Designing a minibinder against a Veillonellaceae thioesterase-like protein

A tryptophan sits on a strand of the target, just ahead of a short loop of glutamate and glutamine, with an isoleucine and a histidine on nearby strands. This site belongs to a fluoroacetyl-CoA-specific thioesterase-like domain-containing protein from Veillonellaceae.

The target sequence, possibly one domain of the protein: MKEVCELDLNDFLSVGQNAITQHMVEPSDATNGYSNAFPGLLATPGLLHWMIDASIDAIDPYLPDDYASIGISVHFVHTAPTSVGMTVTVHAGIIAITDHDITLSIKAWDEQGEIGHGIHKRAVVSKKMLLAKADERTKLLLRRQTNKQVGGMQ

The starting minibinder, of 79 residues: NVQTIRLFEVRIEVPVLEPGAPPIERTYEYFNPDGSVITIRVRFFRDGDRVIARIRLEFPNGSSLDFDYVFQNDRRRRQ

Here is the predicted structure of the unmutated complex.
């Protein structure tokens, strides 16, 4: 008989739980090699990266070792430019826990004021189960390639 | 060991608050290289088994930003 176990997130996490991270903007955080329109300014993907990292820091250290969070969605705005050499502070805080989903408020600011804010959703998943699901998707692709072989010598 | 919040180069030590203790208020200043000032206002209070730092940042351009930093007790941490 297979036992179905569900993790009760309220045993590990609480609304209000948070993390703060801080980053000096480096040239590598500025625009990528595809576009150099604003080479001295923090790129939006770089800010998003930091916001997601803070969200992980608010969640994953408190989970059982065989669990982690994975991103579902992001809705955010990048509201002000920040120069290389400035300091960006990011806050991510849990505002809702629903079943296995976590909704976070994400905010960022530099020395002059707010530079971004938004909402990020993450799901808590078993590491083993997610990896197995990814492997099954890969195996299904390989089976389709094999079945399309010509000649019938299989 | 003392829990801290670091905002820019300001290190804010988190007080020990027993259940029922009154809130503690602190004000800090961070001086930007051009001499302008960010004011950091913190209200520490106990909420159940958690300490909350309610923070208001006041920026040189007159705007402000509010957020809470919530400290979890050690028993919830799995590492």
């Amino acid at each position: 008989m297979k036992e179905v176990c569900e993790l009760d997130l309220n045993d590990f996490l609480s609304v209000g739980q948070n993390a703060i991270t801080q980053h000096m903007v480096e040239p590598s955080d500025a625009t990528n090699g595809y576009s150099n329109a604003f080479p001295g300014l923090l790129a939006t993907p770089g800010l998003l990266h930091w916001m997601i990292d803070a969200s992980i820091d608010a969640i994953d250290p408190y989970l059982p070792d065989d669990y982690a969070s994975i991103g579902i969605s992001v809705h955010f705005v990048h509201t002000a430019p920040t120069s290389v050499g400035m300091t960006v502070t990011v806050h991510a805080g849990i505002i809702a826990i629903t079943d296995h989903d976590i909704t976070l408020s994400i905010k960022a600011w530099d020395e002059q004021g707010e530079i971004g804010h938004g909402i990020h959703k993450r799901a808590v998943v078993s590491k083993k189960m997610l990896l197995a699901k990814a492997d099954e998707r890969t195996k299904l692709l390989l089976r389709r390639q094999t079945n399309k072989q010509v000649g019938g010598m299989q | 060991n003392v829990q801290t919040i670091r905002l820019f180069e300001v290190r804010i030590e988190v007080p020990v608050l027993e259940p029922g203790a009154p809130p503690i208020e602190r004000t800090y200043e961070y001086f930007n290289p051009d001499g302008s000032v960010i004011t950091i206002r913190v209200r520490f209070f106990r909420d159940g088994d958690r300490v909350i730092a309610r923070i208001r940042l006041e920026f040189p351009n007159g705007s402000s930003l509010d957020f809470d930093y919530v400290f979890q007790n050690d028993r919830r941490r799995r590492q």

Every complex here is a computed model, and every outcome is predicted from those models rather than measured. Each design makes substitutions in the incumbent, the best binder so far, and they carry forward only if that design takes its place.

1. What does Phe8Tyr + Pro33Arg do, when Phe8 rests on target Thr87, Trp109, Asp110 and Glu111, and Pro33, in another binder loop, has no steady partner? The design is predicted to bind more tightly and becomes the incumbent. Tyr8 keeps target Thr87, hydrogen-bonds to Thr89 and makes a backbone hydrogen bond with Gln22, while Arg33 only grazes target Gly85 and Met86. The binder shifts, trading some packing on target Trp109 for hydrogen bonds to Glu111 and Gln112. The new bonds plausibly help, though neither substitution can claim the gain alone.

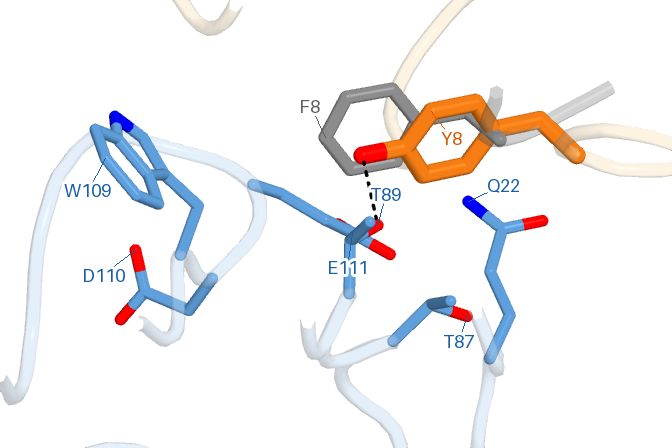
Phe8Tyr, with the old side chain gray, the new one orange, and target residues including Gln22, Thr87, Thr89 and Trp109 blue. Each close-up shows one of several predicted models, with close polar atoms joined by dashes; the discussion ignores those that don't recur across predictions.

2. Binder Arg6, on the first strand, only brushes target Gln22, and Glu9, in the binder's following loop, makes no lasting contact, so what comes of Arg6Ser + Glu9Asn? A weaker binder is expected. It finds no reliable placement on the target, which such sparse contacts do not explain.

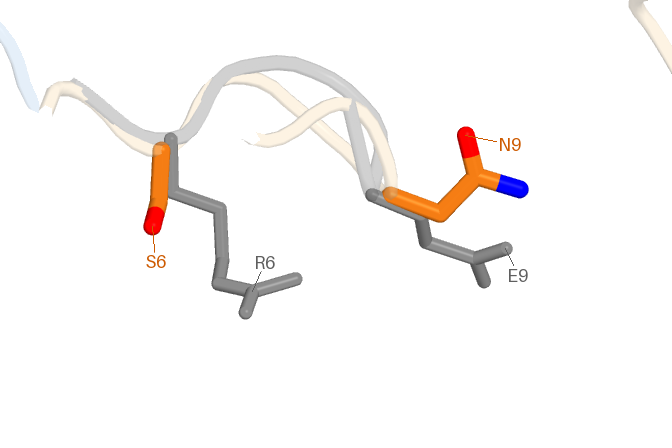
Arg6Ser + Glu9Asn overlaid on the incumbent's pose, with no target residue near enough to draw.

3. How does Phe67Tyr fare on the sixth strand, where the phenylalanine lies against target Ile20 and His91? It is predicted to bind far more weakly, and its position on the target becomes uncertain. The only addition is a hydroxyl, which probably crowds this patch or is buried without a hydrogen-bond partner.

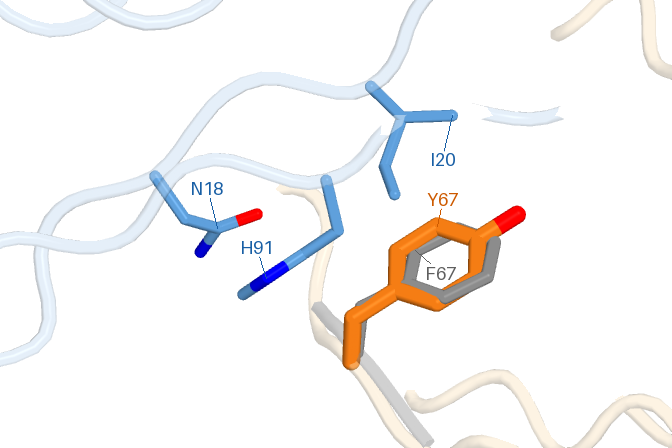
Phe67Tyr overlaid on the incumbent's pose beside target Asn18, Ile20 and His91.

4. What about Leu7Val, at a first-strand residue that just reaches target Ile20 and Gln22? This design is expected to be a much weaker binder. No dependable complex emerges, and those light contacts hardly account for the loss. Valine is shorter and branches nearer the backbone, so it may disturb the binder's own packing.

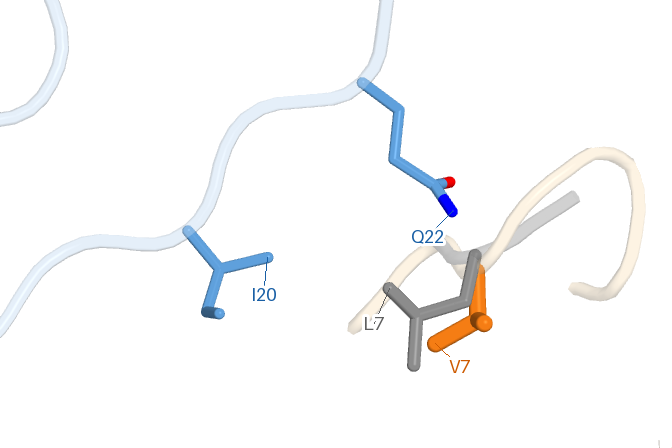
Leu7Val overlaid on the incumbent's pose near target Ile20 and Gln22.

5. On the binder's sixth strand, Ser64 skims target Trp109 and Asp68 makes a backbone hydrogen bond with target Asn18, so where does Ser64Leu + Asp68Asn lead? The pair is predicted to bind more weakly, with no clear docking arrangement. Asparagine could make the same backbone bond, so the lost charge or the added leucine may be responsible.

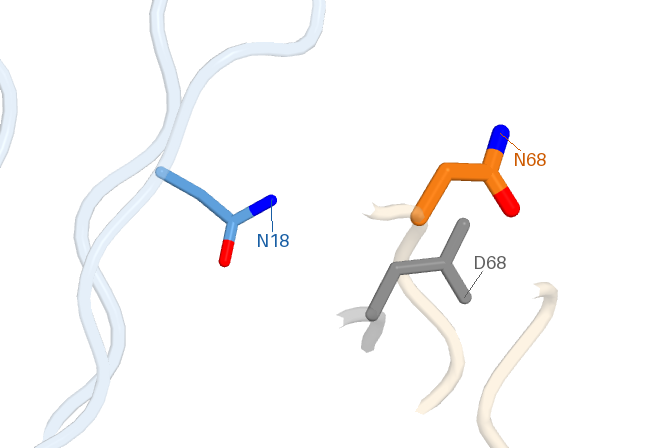
Asp68Asn beside target Asn18.

6. What happens with Phe59His, where the fifth-strand ring presses on target Trp109, Gln112 and Gly113? A far weaker binder is expected, and it cannot be placed with confidence. Histidine is smaller and more polar, and likely covers the tryptophan and the glycine's backbone less well.

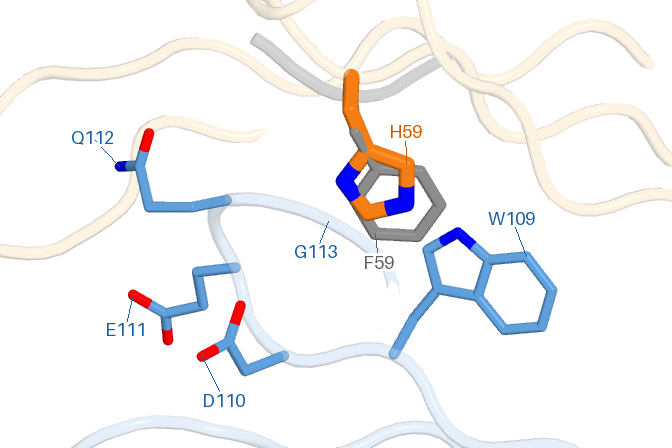
Phe59His overlaid on the incumbent's pose against target residues Trp109 through Gly113.

7. How does Thr4Ile + Asn61Asp compare, given that first-strand Thr4 has no steady target contact, while loop residue Asn61 leans on target Gln112 and bonds with it backbone to backbone? Predicted to bind more tightly, this becomes the incumbent. Asp61 keeps both contacts, adds packing on target Gly113 and hydrogen-bonds to the backbone of target Glu114. Carboxylates accept such bonds well, which may explain the gain, although Ile4, still off the interface, could contribute indirectly.

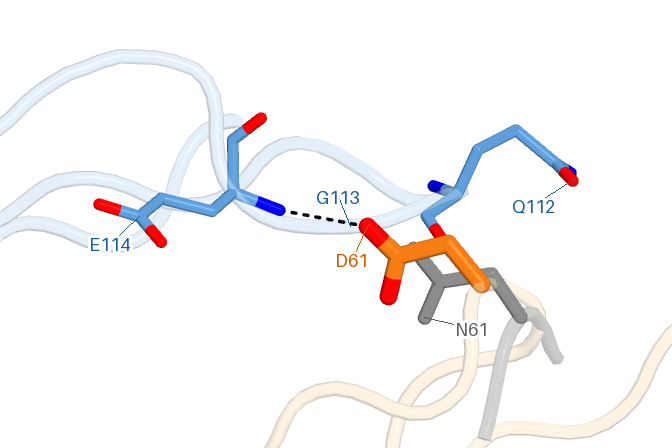
Asn61Asp with target Gln112, Gly113 and Glu114.

8. Asn32, on the binder's third strand, sits against target Glu111 and hydrogen-bonds to its backbone, so what follows from Asn32Ala? The design is expected to be a stronger binder and takes over as incumbent. Ala32 keeps the packing without the bond. Elsewhere, binder Leu65 gains target Ile20, and binder Phe59 lets go of target Gln112. Perhaps the bond does not repay the cost of stripping water from the amide, or a smaller residue lets the surfaces settle together.

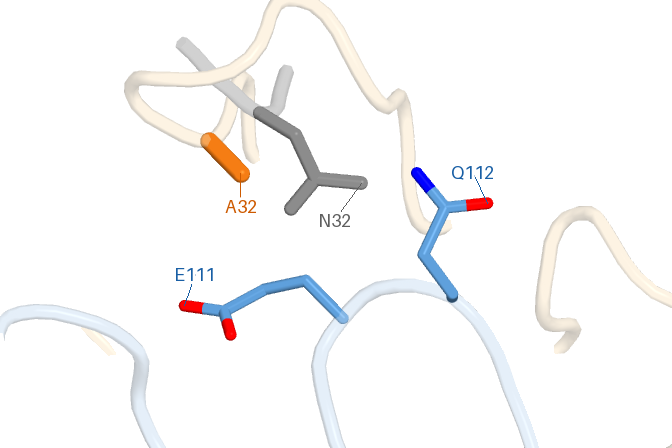
Asn32Ala with target Glu111 and Gln112.

9. What is the effect of Ile38Thr, at a fourth-strand residue that also packs against target Glu111? The result is predicted to bind more weakly. Thr38 scarcely reaches the glutamate, although binder Pro60 now meets it. Glutamate has a hydrocarbon stem beneath its charge, which the larger, nonpolar isoleucine probably covers better.

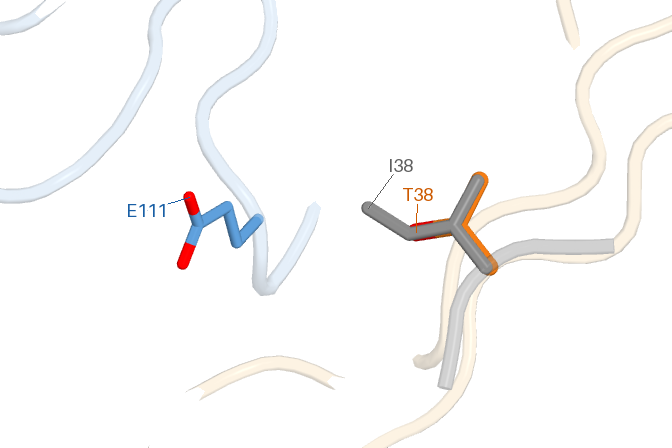
Ile38Thr beside target Glu111.

10. With binder Ile38 on target Glu111, and binder Asp61 holding target Gln112 through Glu114, what does Ile38Leu + Asp61Arg bring? It is expected to be a much weaker binder. Leu38 still meets the glutamate, but Arg61 retains only a glancing touch on target Gln112. The binder shifts and picks up contacts with target Trp109 and Val15, while binder Tyr8 loses target Thr89, and binder Ser36 and Pro60 lose target Gln112. The lost hold on the loop is the likelier cause, though the substitutions are not separated.

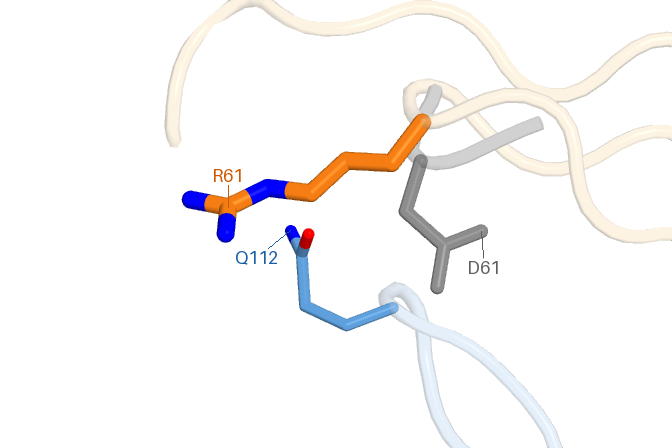
Asp61Arg near target Gln112, with the earlier binder overlaid on the new pose.

11. What of Tyr8Arg + Leu57Val, when Tyr8 engages target Gln22, Thr87 and Thr89, and fifth-strand Leu57 lightly touches that same Thr89? This design is predicted to bind far more weakly and has no trustworthy pose. A flexible arginine may be unable to replace a rigid ring and its hydroxyl, but the valine could share the blame.

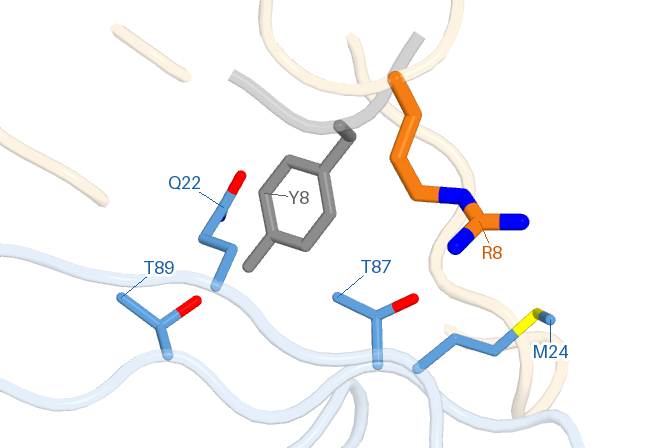
Tyr8Arg overlaid on the incumbent's pose among target Gln22, Met24, Thr87 and Thr89.

12. And Ser64Val, at the serine that skims target Trp109? It is predicted to bind about as tightly, so the incumbent stays. Valine makes the same marginal contact, suggesting that a small hydrophobic group has little to gain here.

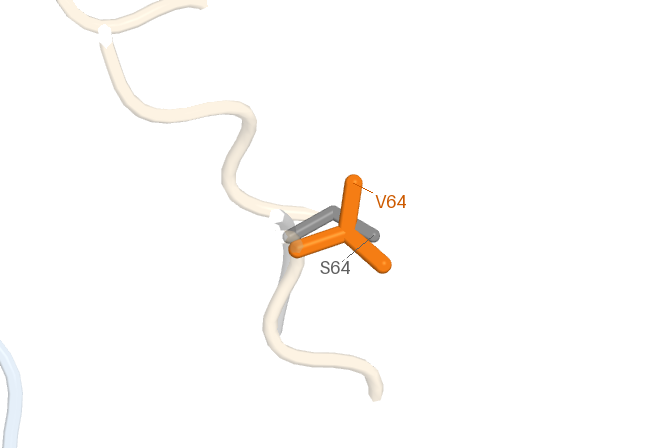
Ser64Val, with no target residue near enough to draw.

13. How does Pro60Gln + Asp61Tyr turn out, where Pro60 rests on target Gln112 and Asp61 bonds to the backbones of target Gln112 and Glu114? A much weaker binder is expected, with no settled placement. Proline restrains a loop and aspartate offers a compact hydrogen-bond acceptor, so losing either could undo the fit.

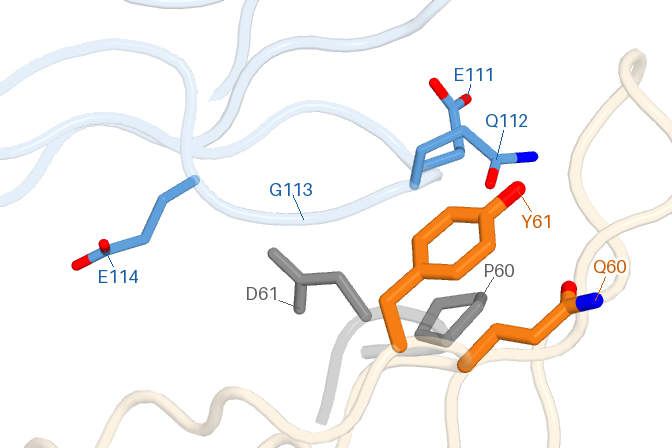
Pro60Gln + Asp61Tyr overlaid on the incumbent's pose beside target Glu111 through Glu114.

14. What does Arg77Val change, at a seventh-strand position that now has no steady target contact? The design is predicted to bind more tightly and becomes the incumbent. Val77 merely brushes target Tyr62, too little to explain the gain. Valine favors strands, so it may steady this end of the binder.

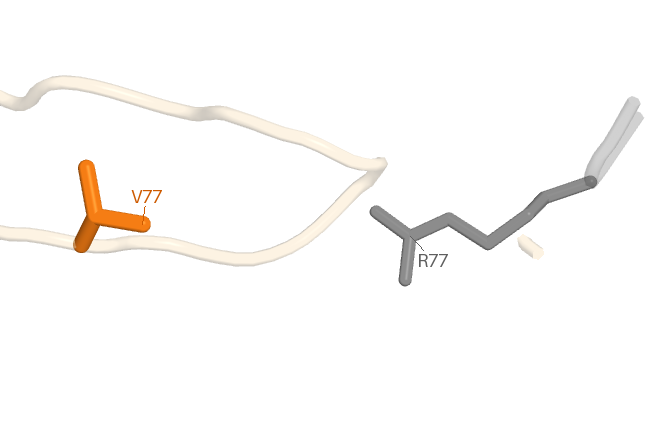
Arg77Val, with the earlier binder overlaid on the new pose and no target residue near enough to draw.

15. Binder Leu65, on the sixth strand, nestles among target Ile20, His91 and Trp109, so how does Leu65Phe do? It is expected to be a far weaker binder. Phe65 touches the same residues, but binder Ser63 loses its hydrogen bond to target Trp109. The larger, stiffer ring may distort an already filled space.

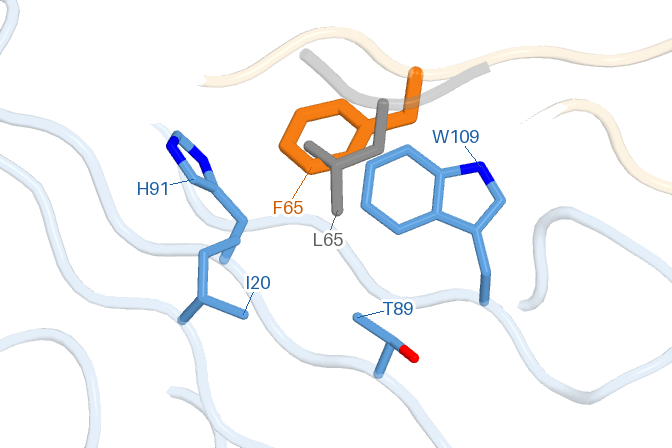
Leu65Phe among target Ile20, Thr89, His91 and Trp109.

16. What results from Ala32Asn, at the alanine lying against target Glu111? The design is predicted to bind more weakly. Asn32 keeps the packing and restores the hydrogen bond to the glutamate's backbone. As design 8 suggests, the amide seems to cost more than its bond returns.

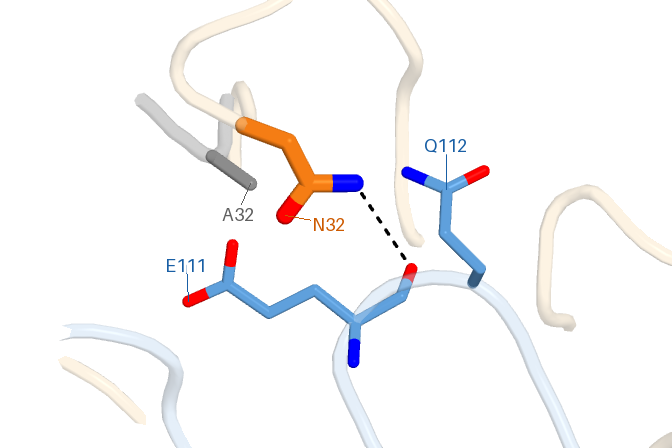
Ala32Asn with target Glu111 and Gln112.

The best overall is design 14, which carries Thr4Ile + Phe8Tyr + Asn32Ala + Pro33Arg + Asn61Asp + Arg77Val and is predicted to bind far more tightly than the start, with a confidently modelled interface.

Its sequence: NVQIIRLYEVRIEVPVLEPGAPPIERTYEYFARDGSVITIRVRFFRDGDRVIARIRLEFPDGSSLDFDYVFQNDRRVRQ

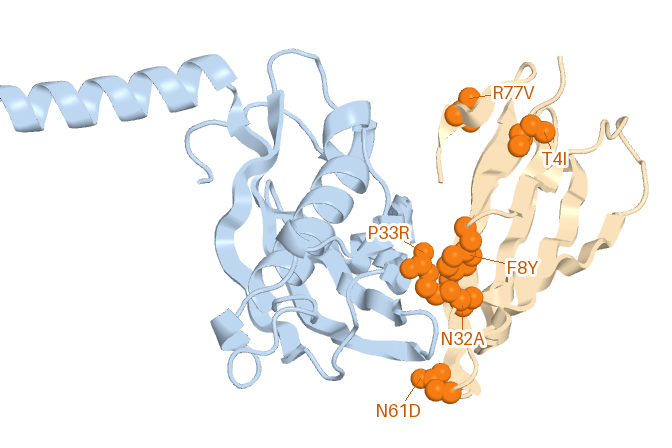
The final complex, with the target pale blue, the binder pale orange and side chains that differ from the start as orange spheres.

What, then, does this target want? Over its Ile20, His91 and Trp109, the predictions favor closely sized nonpolar side chains: binder Phe59, Leu65 and Phe67, with Ser63 bonding to the tryptophan. Against target Glu111, they favor nonpolar packing from binder Ala32 and Ile38, alongside Tyr30.

Polar contacts surround this packing. Binder Asp34 and Ser36 bond to target Gln112, binder Pro60 and Asp61 fit along target Gln112 through Glu114, and binder Tyr8 links target Gln22, Thr87 and Thr89. The preferences at binder positions 8, 60 and 61 rest on paired substitutions. At the margins, binder Leu7 and Val77 are favored despite little contact.

The predictions argue against added polarity at binder positions 32, 38, 59 and 67, a bulky ring at 65 and, less certainly, large residues at 61.